User: The target is the protein with UniProt accession Q89AI5, or a domain of it: MLKTILAFDTSMSVCSISLLHKNRKYNIQKECRNNHTLYLLPMIHEILKKNHVSLNEINIIATSKGPGSFSGVRIALAVAQGISLGLNLPHVISLSTILIMAEQVWNNHKISKVLAIITVNKTSVYWIQYSRNFHGLWIKKSKAIILNLSKALEKILSLKKQWALVGNGWDKFPKNILKKIFITNITFPNSKYIISLISANSIYQKKEVLHKIIPIYLNER

The starting design is a 103-residue minibinder: SPELRMSKEALRKLGDPEAEELQRLADRVEELTQKIEQLLQRIAEGEISPEIRDEIRQLVQLIRDLLQELQRLGSPDLTTLLSAVEILKYIIQALEFTMEAQS

Predicted starting complex, target first:
């Protein structure tokens, strides 16, 4: 059965929609700058209309789940769930923004070792390392940790192998010290690599339970 | 101690008109959530009818009214409720978008 995949990401300042239909990929993107609600549904309508794909033909809906903009991530998940329910699809697929950016590194550079550094605040960054195996799976090679800048720099300097950097936190470090890091300029995810992840390995098609979204919102009170 | 001071401030808000309004709004959000959960269950069971479309339209209006009230009050204490209602809005808008595209 041919997969028709609608994938989108609004986790950061650039919103992207991707469609796989009859083995062809389509992608549109736009700077949203916190206006995710204004653009997401119209962009989904646009990509379907321009490519003559009915919403009924979609059998997989996938989006990013973070890390990223708090409101942007929640909007994307909410829209994915509403569309899936309206199409009577039992679940959505949600993928880490870090894995989406890592898969872009693999696609563009064939580099299998990725270090994600994402800004948390003025003095700290989120740190995690992944390595891609021969089956297309991204395997954690570090714990996910929050480090202050001096400790993060210390950890960078202790790296024994070259890592491709993704995320928006690398601007906080002197570039001449980062010789062990391949700087990719990949600072936001693109939804076409959601489709690439789903195609690379079936583990990335893991289902998210739709009913937990509403109870989770109330329990966080 | 800081914990005792915060406890005394919370007790002072009991019976406060703002606290009563917050509780009424929380009750309305809970009611809205229950209505949405029931609708989603019926849709998951395959119900398709003009009644479902009317219910969605009514939920959109309830959400709009509740958001306007939460925004008008503007209290930091309402931030969690506002966020919850905004998420419900996006779910229902995407559902409405989907059903309109199918008809």
């Amino acid at each position: 059965m041919l997969k028709t995949i609608l994938a989108f990401d609004t986790s950061m300042s650039v919103c992207s929609i991707s469609l796989l239909h009859k083995n062809r990929k389509y992608n549109i993107q736009k700077e949203c700058r916190n206006n995710h609600t204004l653009y997401l549904l119209p962009m989904i309508h646009e990509i379907l209309k321009k490519n003559h794909v009915s919403l009924n033909e979609i059998n997989i809906i996938a989006t990013s789940k973070g890390p990223g903009s708090f409101s942007g991530v929640r909007i994307a998940l909410a829209v994915a769930q509403g569309i899936s329910l309206g199409l009577n699809l039992p679940h959505v697929i949600s993928l880490s923004t870090i894995l989406i950016m890592a898969e872009q590194v693999w696609n563009n550079h064939k580099i299998s070792k990725v270090l994600a550094i994402i800004t948390v605040n003025k003095t700290s960054v989120y740190w995690i390392q992944y390595s891609r195996n021969f089956h297309g799976l991204w395997i954690k090679k570090s714990k996910a940790i929050i480090l202050n800048l001096s400790k993060a720099l210390e950890k960078i300097l202790s790296l024994k192998k070259q890592w491709a950097l993704v995320g928006n936190g690398w601007d906080k470090f002197p570039k001449n010290i980062l010789k062990k890091i391949f700087i990719t300029n990949i600072t936001f995810p693109n939804s076409k690599y959601i489709i690439s992840l789903i195609s690379a390995n079936s583990i990335y098609q893991k289902k998210e339970v739709l009913h937990k979204i509403i109870p989770i919102y109330l329990n966080e009170r | 101690s800081p914990e005792l001071r915060m406890s005394k401030e919370a007790l002072r808000k009991l019976g406060d008109p703002e606290a009563e309004e917050l509780q009424r709004l929380a009750d309305r959000v809970e009611e809205l959530t229950q209505k949405i959960e029931q609708l989603l269950q019926r849709i998951a069971e395959g119900e398709i009818s003009p009644e479902i479309r009317d219910e969605i339209r009514q939920l959109v209006q309830l959400i709009r009214d509740l958001l306007q009230e939460l925004q008008r009050l503007g209290s930091p204490d309402l931030t969690t409720l506002l966020s919850a209602v905004e998420i419900l809005k996006y779910i229902i808008q995407a559902l409405e978008f989907t059903m309109e595209a199918q008809s």

Where does it sit?

Model: Its fourth helix lies along a largely nonpolar, helical surface that includes target Leu41, Leu55, Ala78, Gly82 and Gly86. Its second helix reaches the target loop around Ile214 and Leu218. None of these binders has been made or tested, so structures and outcomes alike are predictions.

User: The first step is Ile87Leu + Ile91Trp. Ile87 touches target Arg74 and Tyr217, and Ile91 touches Ala78. What is your verdict?

Model: Unfavourable; predicted binding goes down, so the start remains the current lead. Leu87 adds target Ile75 and Trp91 adds Leu85 and Ile214, but the binder's second helix loses contacts with those last two. The bulky indole may displace it, though neither edit is isolated.

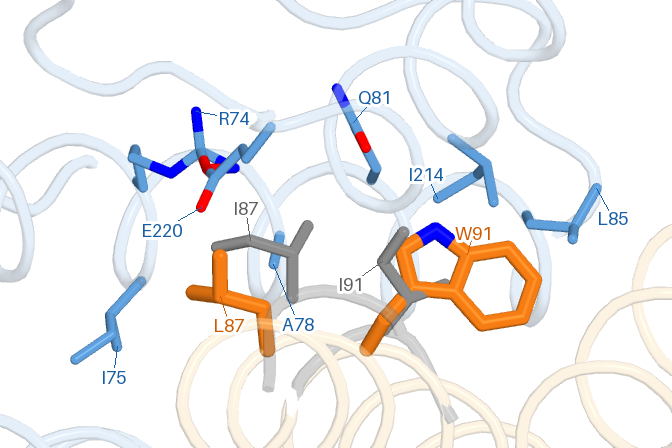
Ile87Leu + Ile91Trp near target Arg74, Ala78 and Leu85, with old side chains gray, new ones orange and target residues blue. Here and below, any dashes link polar atoms that lie close in one sampled model; the discussion ignores those that don't recur across predictions.

User: Thr80 touches target Arg221, while Tyr90 hydrogen-bonds to target Thr37 and rests on Ile75. Is Thr80Tyr + Tyr90Phe a stronger binder?

Model: No, it is predicted to bind about as well, and the lead stays. Tyr80 finds no steady partner. Phe90 keeps the packing and adds target Val79, suggesting that the lost hydrogen bond is dispensable.

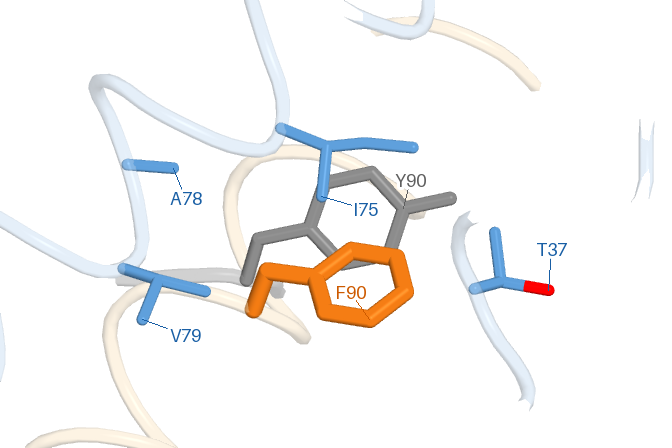
Tyr90Phe beside target Thr37, Ile75 and Val79.

User: From those same contacts, would Thr80Asn + Tyr90Gly keep, gain or lose binding?

Model: It is expected to gain binding and becomes the current lead. Asn80 has no lasting contact, and Gly90 only grazes target Ala78 and Val79. These thinner contacts do not explain the gain, and neither edit can be credited alone.

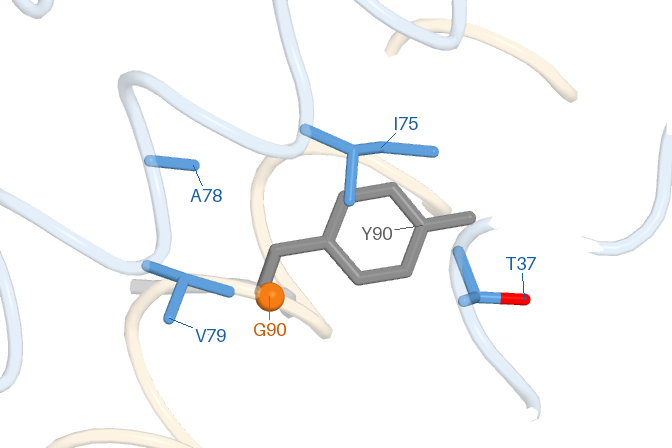
Tyr90Gly with target Thr37, Ala78 and Val79.

User: Thr98 sits against target Leu55, Gly86 and Leu87. Does Thr98Phe bind more tightly than the current lead?

Model: No; predicted binding is far weaker, and the edit is dropped. The binder can no longer be placed reliably. The helix probably lies too close to target Gly86 to accommodate a ring.

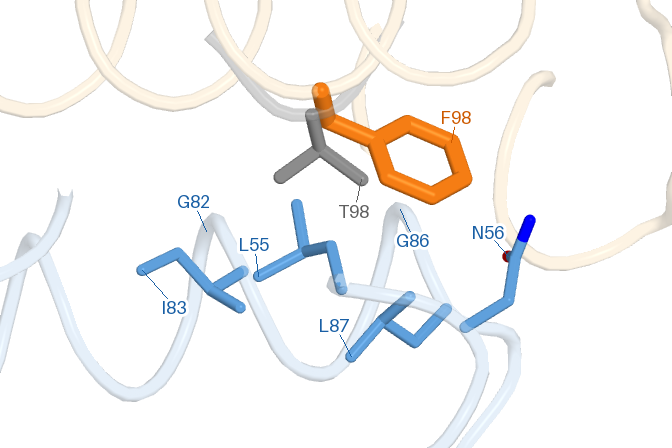
Thr98Phe among target Leu55, Gly86 and Leu87.

User: Can Thr98Ala, in that same spot, be regarded as beneficial?

Model: Yes, the predicted benefit is large, making this the current lead. Ala98 nestles against target Ile83, Gly86 and Leu87, and the backbone of binder Ala101 gains a hydrogen bond to target Asn56. A small, helix-friendly methyl group probably suits a tight space, which also fits the phenylalanine result.

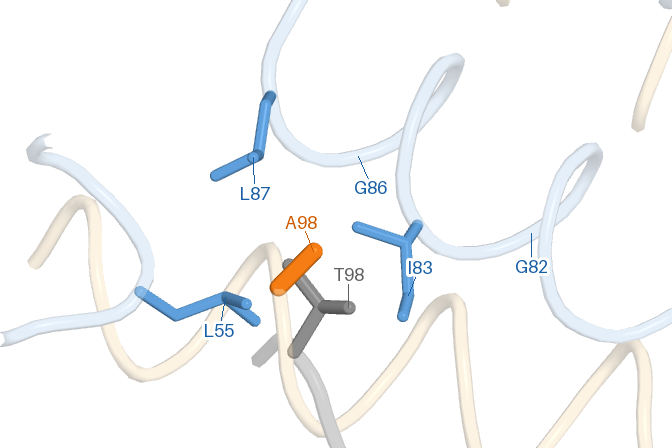
Thr98Ala with target Ile83, Gly86 and Leu87.

User: Binder Glu86 now touches target Thr37. How would you judge Glu86Asn?

Model: Unfavourable; computed binding falls, so glutamate stays. Asn86 still touches Thr37, leaving no clear cause in the contacts. Asparagine's lower helix propensity may contribute.

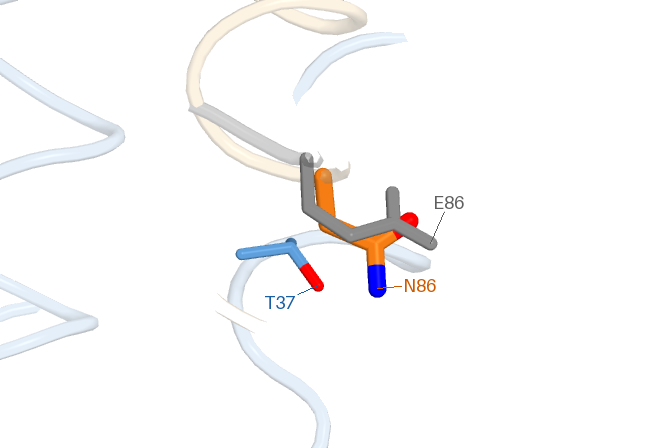
Glu86Asn beside target Thr37.

User: Ile91 meets target Ala78 and Ile213, and Phe97 meets His45, Leu48 and Leu55. Is Ile91Met + Phe97Thr stronger?

Model: No, it is predicted to be far weaker and is discarded. No dependable bound arrangement emerges. Small, polar threonine plausibly leaves the ring's nonpolar patch uncovered, although methionine may share the blame.

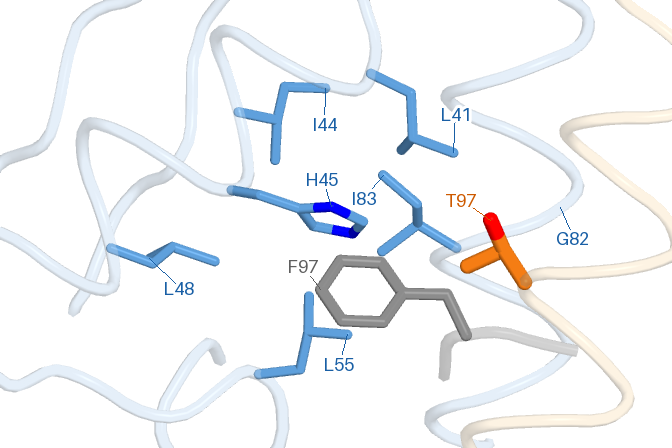
Phe97Thr facing target His45, Leu48 and Leu55.

User: Ile91 has those same partners, and binder Met99 only brushes target Gly86. Should Ile91Leu + Met99Leu keep, gain or lose binding?

Model: A slight gain is expected, and both edits enter the current lead. Leu91 keeps target Ala78 but loses Ile213, Leu99 settles onto Gly86, and binder Ala94 reaches target Leu41. The pair may seat the helix a little more snugly.

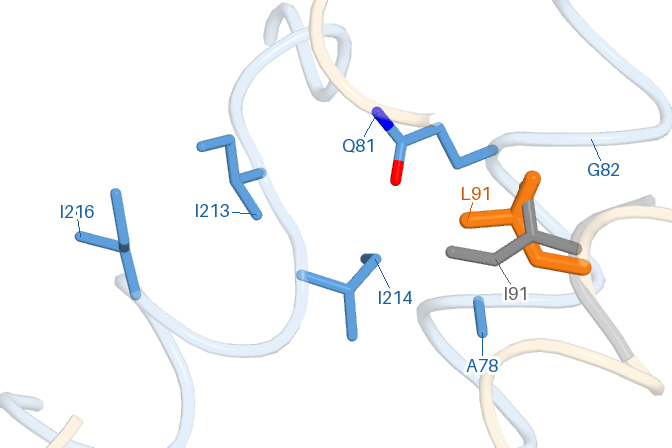
Ile91Leu near target Ala78 and Ile213.

User: Gly90 skims target Leu41, Ile75 and Val79, while Phe97 still meets His45, Leu48 and Leu55. Does Gly90Trp + Phe97Tyr bind more tightly?

Model: No, modelled binding is essentially unchanged, and the lead stands. The binder shifts, with Trp90 against target Leu38, Leu41 and Ile75. Tyr97 hydrogen-bonds to target His45 but loses Leu48. Gains and losses may cancel, and position 90 apparently can accommodate bulk.

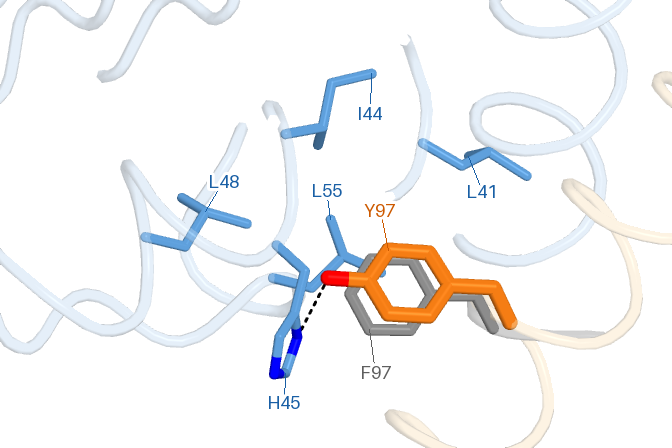
Phe97Tyr with target His45, Leu48 and Leu55.

User: Thr33 grazes target Ile213, and Leu95 covers target Gly82 and Leu85. Is Thr33Tyr + Leu95Gln beneficial?

Model: No, it is predicted to be strongly detrimental and is not kept. The binder moves, Tyr33 has no steady partner, and Gln95 retains only Gly82. Binder Leu40 and Ile43 also leave target Leu85. Polar glutamine may disrupt this hydrophobic cluster, but its effect cannot be separated from tyrosine's.

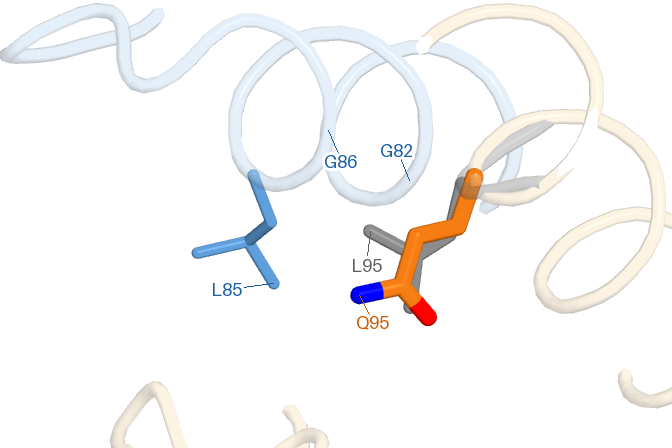
Leu95Gln beside target Gly82, Leu85 and Gly86.

User: With Thr33 still grazing target Ile213, and Phe97 on target His45, Leu48 and Leu55, what is your verdict on Thr33Lys + Phe97Trp?

Model: Favourable; predicted binding goes up, giving a new current lead. Trp97 keeps those partners and adds target Leu41 and Ile44, while Lys33 lies against target Ile216 and Leu218. The broader ring probably fills the patch better, and lysine's long hydrocarbon stem can pack along the loop. Either or both could account for the gain.

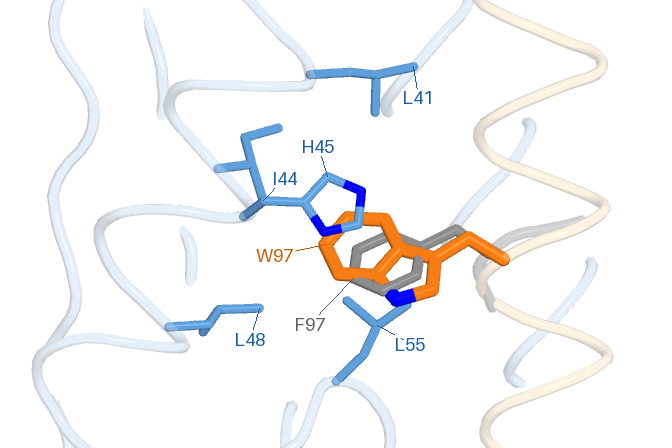
Phe97Trp among target Leu41, Ile44, His45, Leu48 and Leu55.

User: Trp97 now spans that patch. Is Trp97Leu a stronger binder?

Model: No, it is computed to be weaker, so tryptophan stays. Leu97 makes only glancing contact with target Leu55. This single edit suggests that being nonpolar is not enough here: the side chain also needs breadth.

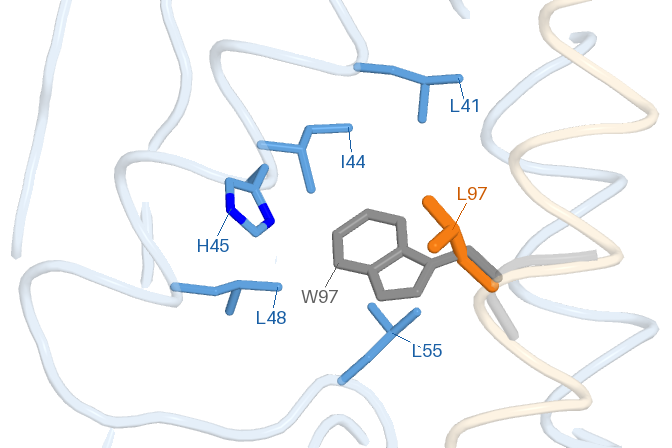
Trp97Leu facing target Leu41, His45 and Leu55.

User: Binder Ser1 has no steady contact, and Val29 scarcely reaches target Leu218. Would Ser1Asp + Val29Trp keep, gain or lose binding?

Model: It is expected to keep it, leaving the lead unchanged. Trp29 only brushes target Glu220. Asp1 and binder Glu3 bring like charges near that glutamate, while binder Lys33 forms a salt bridge with it. These peripheral effects may offset each other.

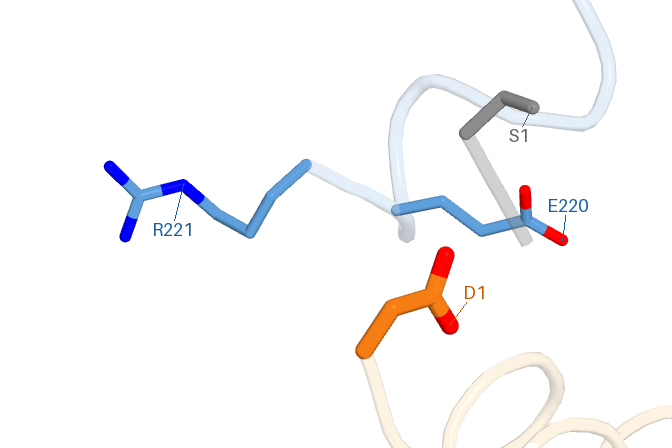
Ser1Asp near target Glu220 and Arg221, with the old binder laid onto the new pose.

User: Ile87 contacts target Ser71, Arg74 and Leu218, and Leu99 rests on Gly86. Does Ile87Asp + Leu99Tyr bind more tightly than the current lead?

Model: No; predicted binding is much weaker, and both edits are dropped. Asp87 forms a salt bridge with target Arg74 and hydrogen-bonds to Tyr217, but Tyr99 hardly reaches Gly86, and binder Lys33 leaves target Ile216 and Leu218. The new polar bonds may not repay the lost packing and the cost of stripping water from aspartate, though either edit could be responsible.

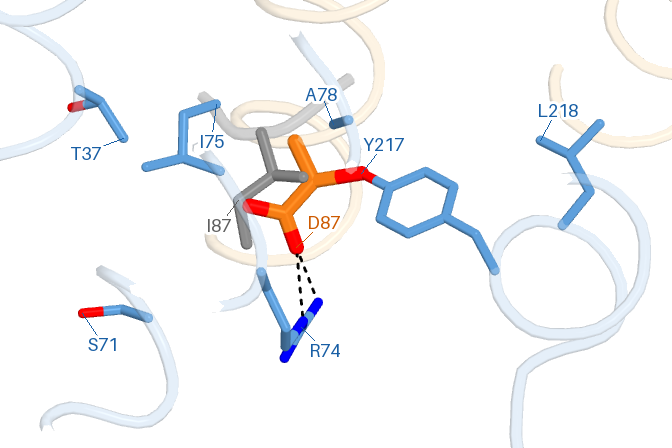
Ile87Asp with target Ser71, Arg74, Tyr217 and Leu218.

User: Which design is best overall?

Model: The one carrying Thr33Lys + Thr80Asn + Tyr90Gly + Ile91Leu + Phe97Trp + Thr98Ala + Met99Leu. It is predicted to bind far better than the start, with a confidently modelled interface.

Its sequence is: SPELRMSKEALRKLGDPEAEELQRLADRVEELKQKIEQLLQRIAEGEISPEIRDEIRQLVQLIRDLLQELQRLGSPDLTNLLSAVEILKGLIQALEWALEAQS

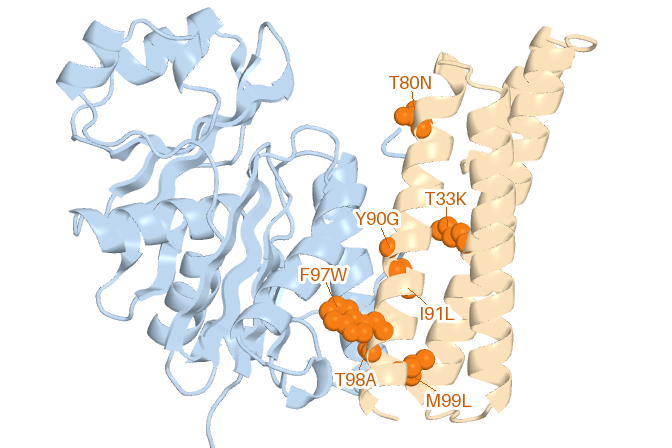
The whole final complex, with the target pale blue, the binder pale orange and side chains that differ from the start as orange spheres.

User: What does this target want from a binder?

Model: The predictions favour a nonpolar helix face with side chains sized to the surface. Single edits give the clearest evidence: tryptophan at binder position 97 for the patch around target Leu41, His45 and Leu55, alanine at 98 against target Gly86, and glutamate over asparagine at binder position 86.

Paired edits more tentatively favour aliphatic side chains at binder positions 87, 91, 95 and 99, with Lys33 along the target loop. Positions 80 and 90 seem to need no firm contact.

The predictions argue against bulk at 98, a smaller side chain at 97 and, less certainly, tryptophan at 91 or polar residues at 87 and 95. Here, an added hydrogen bond or salt bridge does not by itself signal better predicted binding.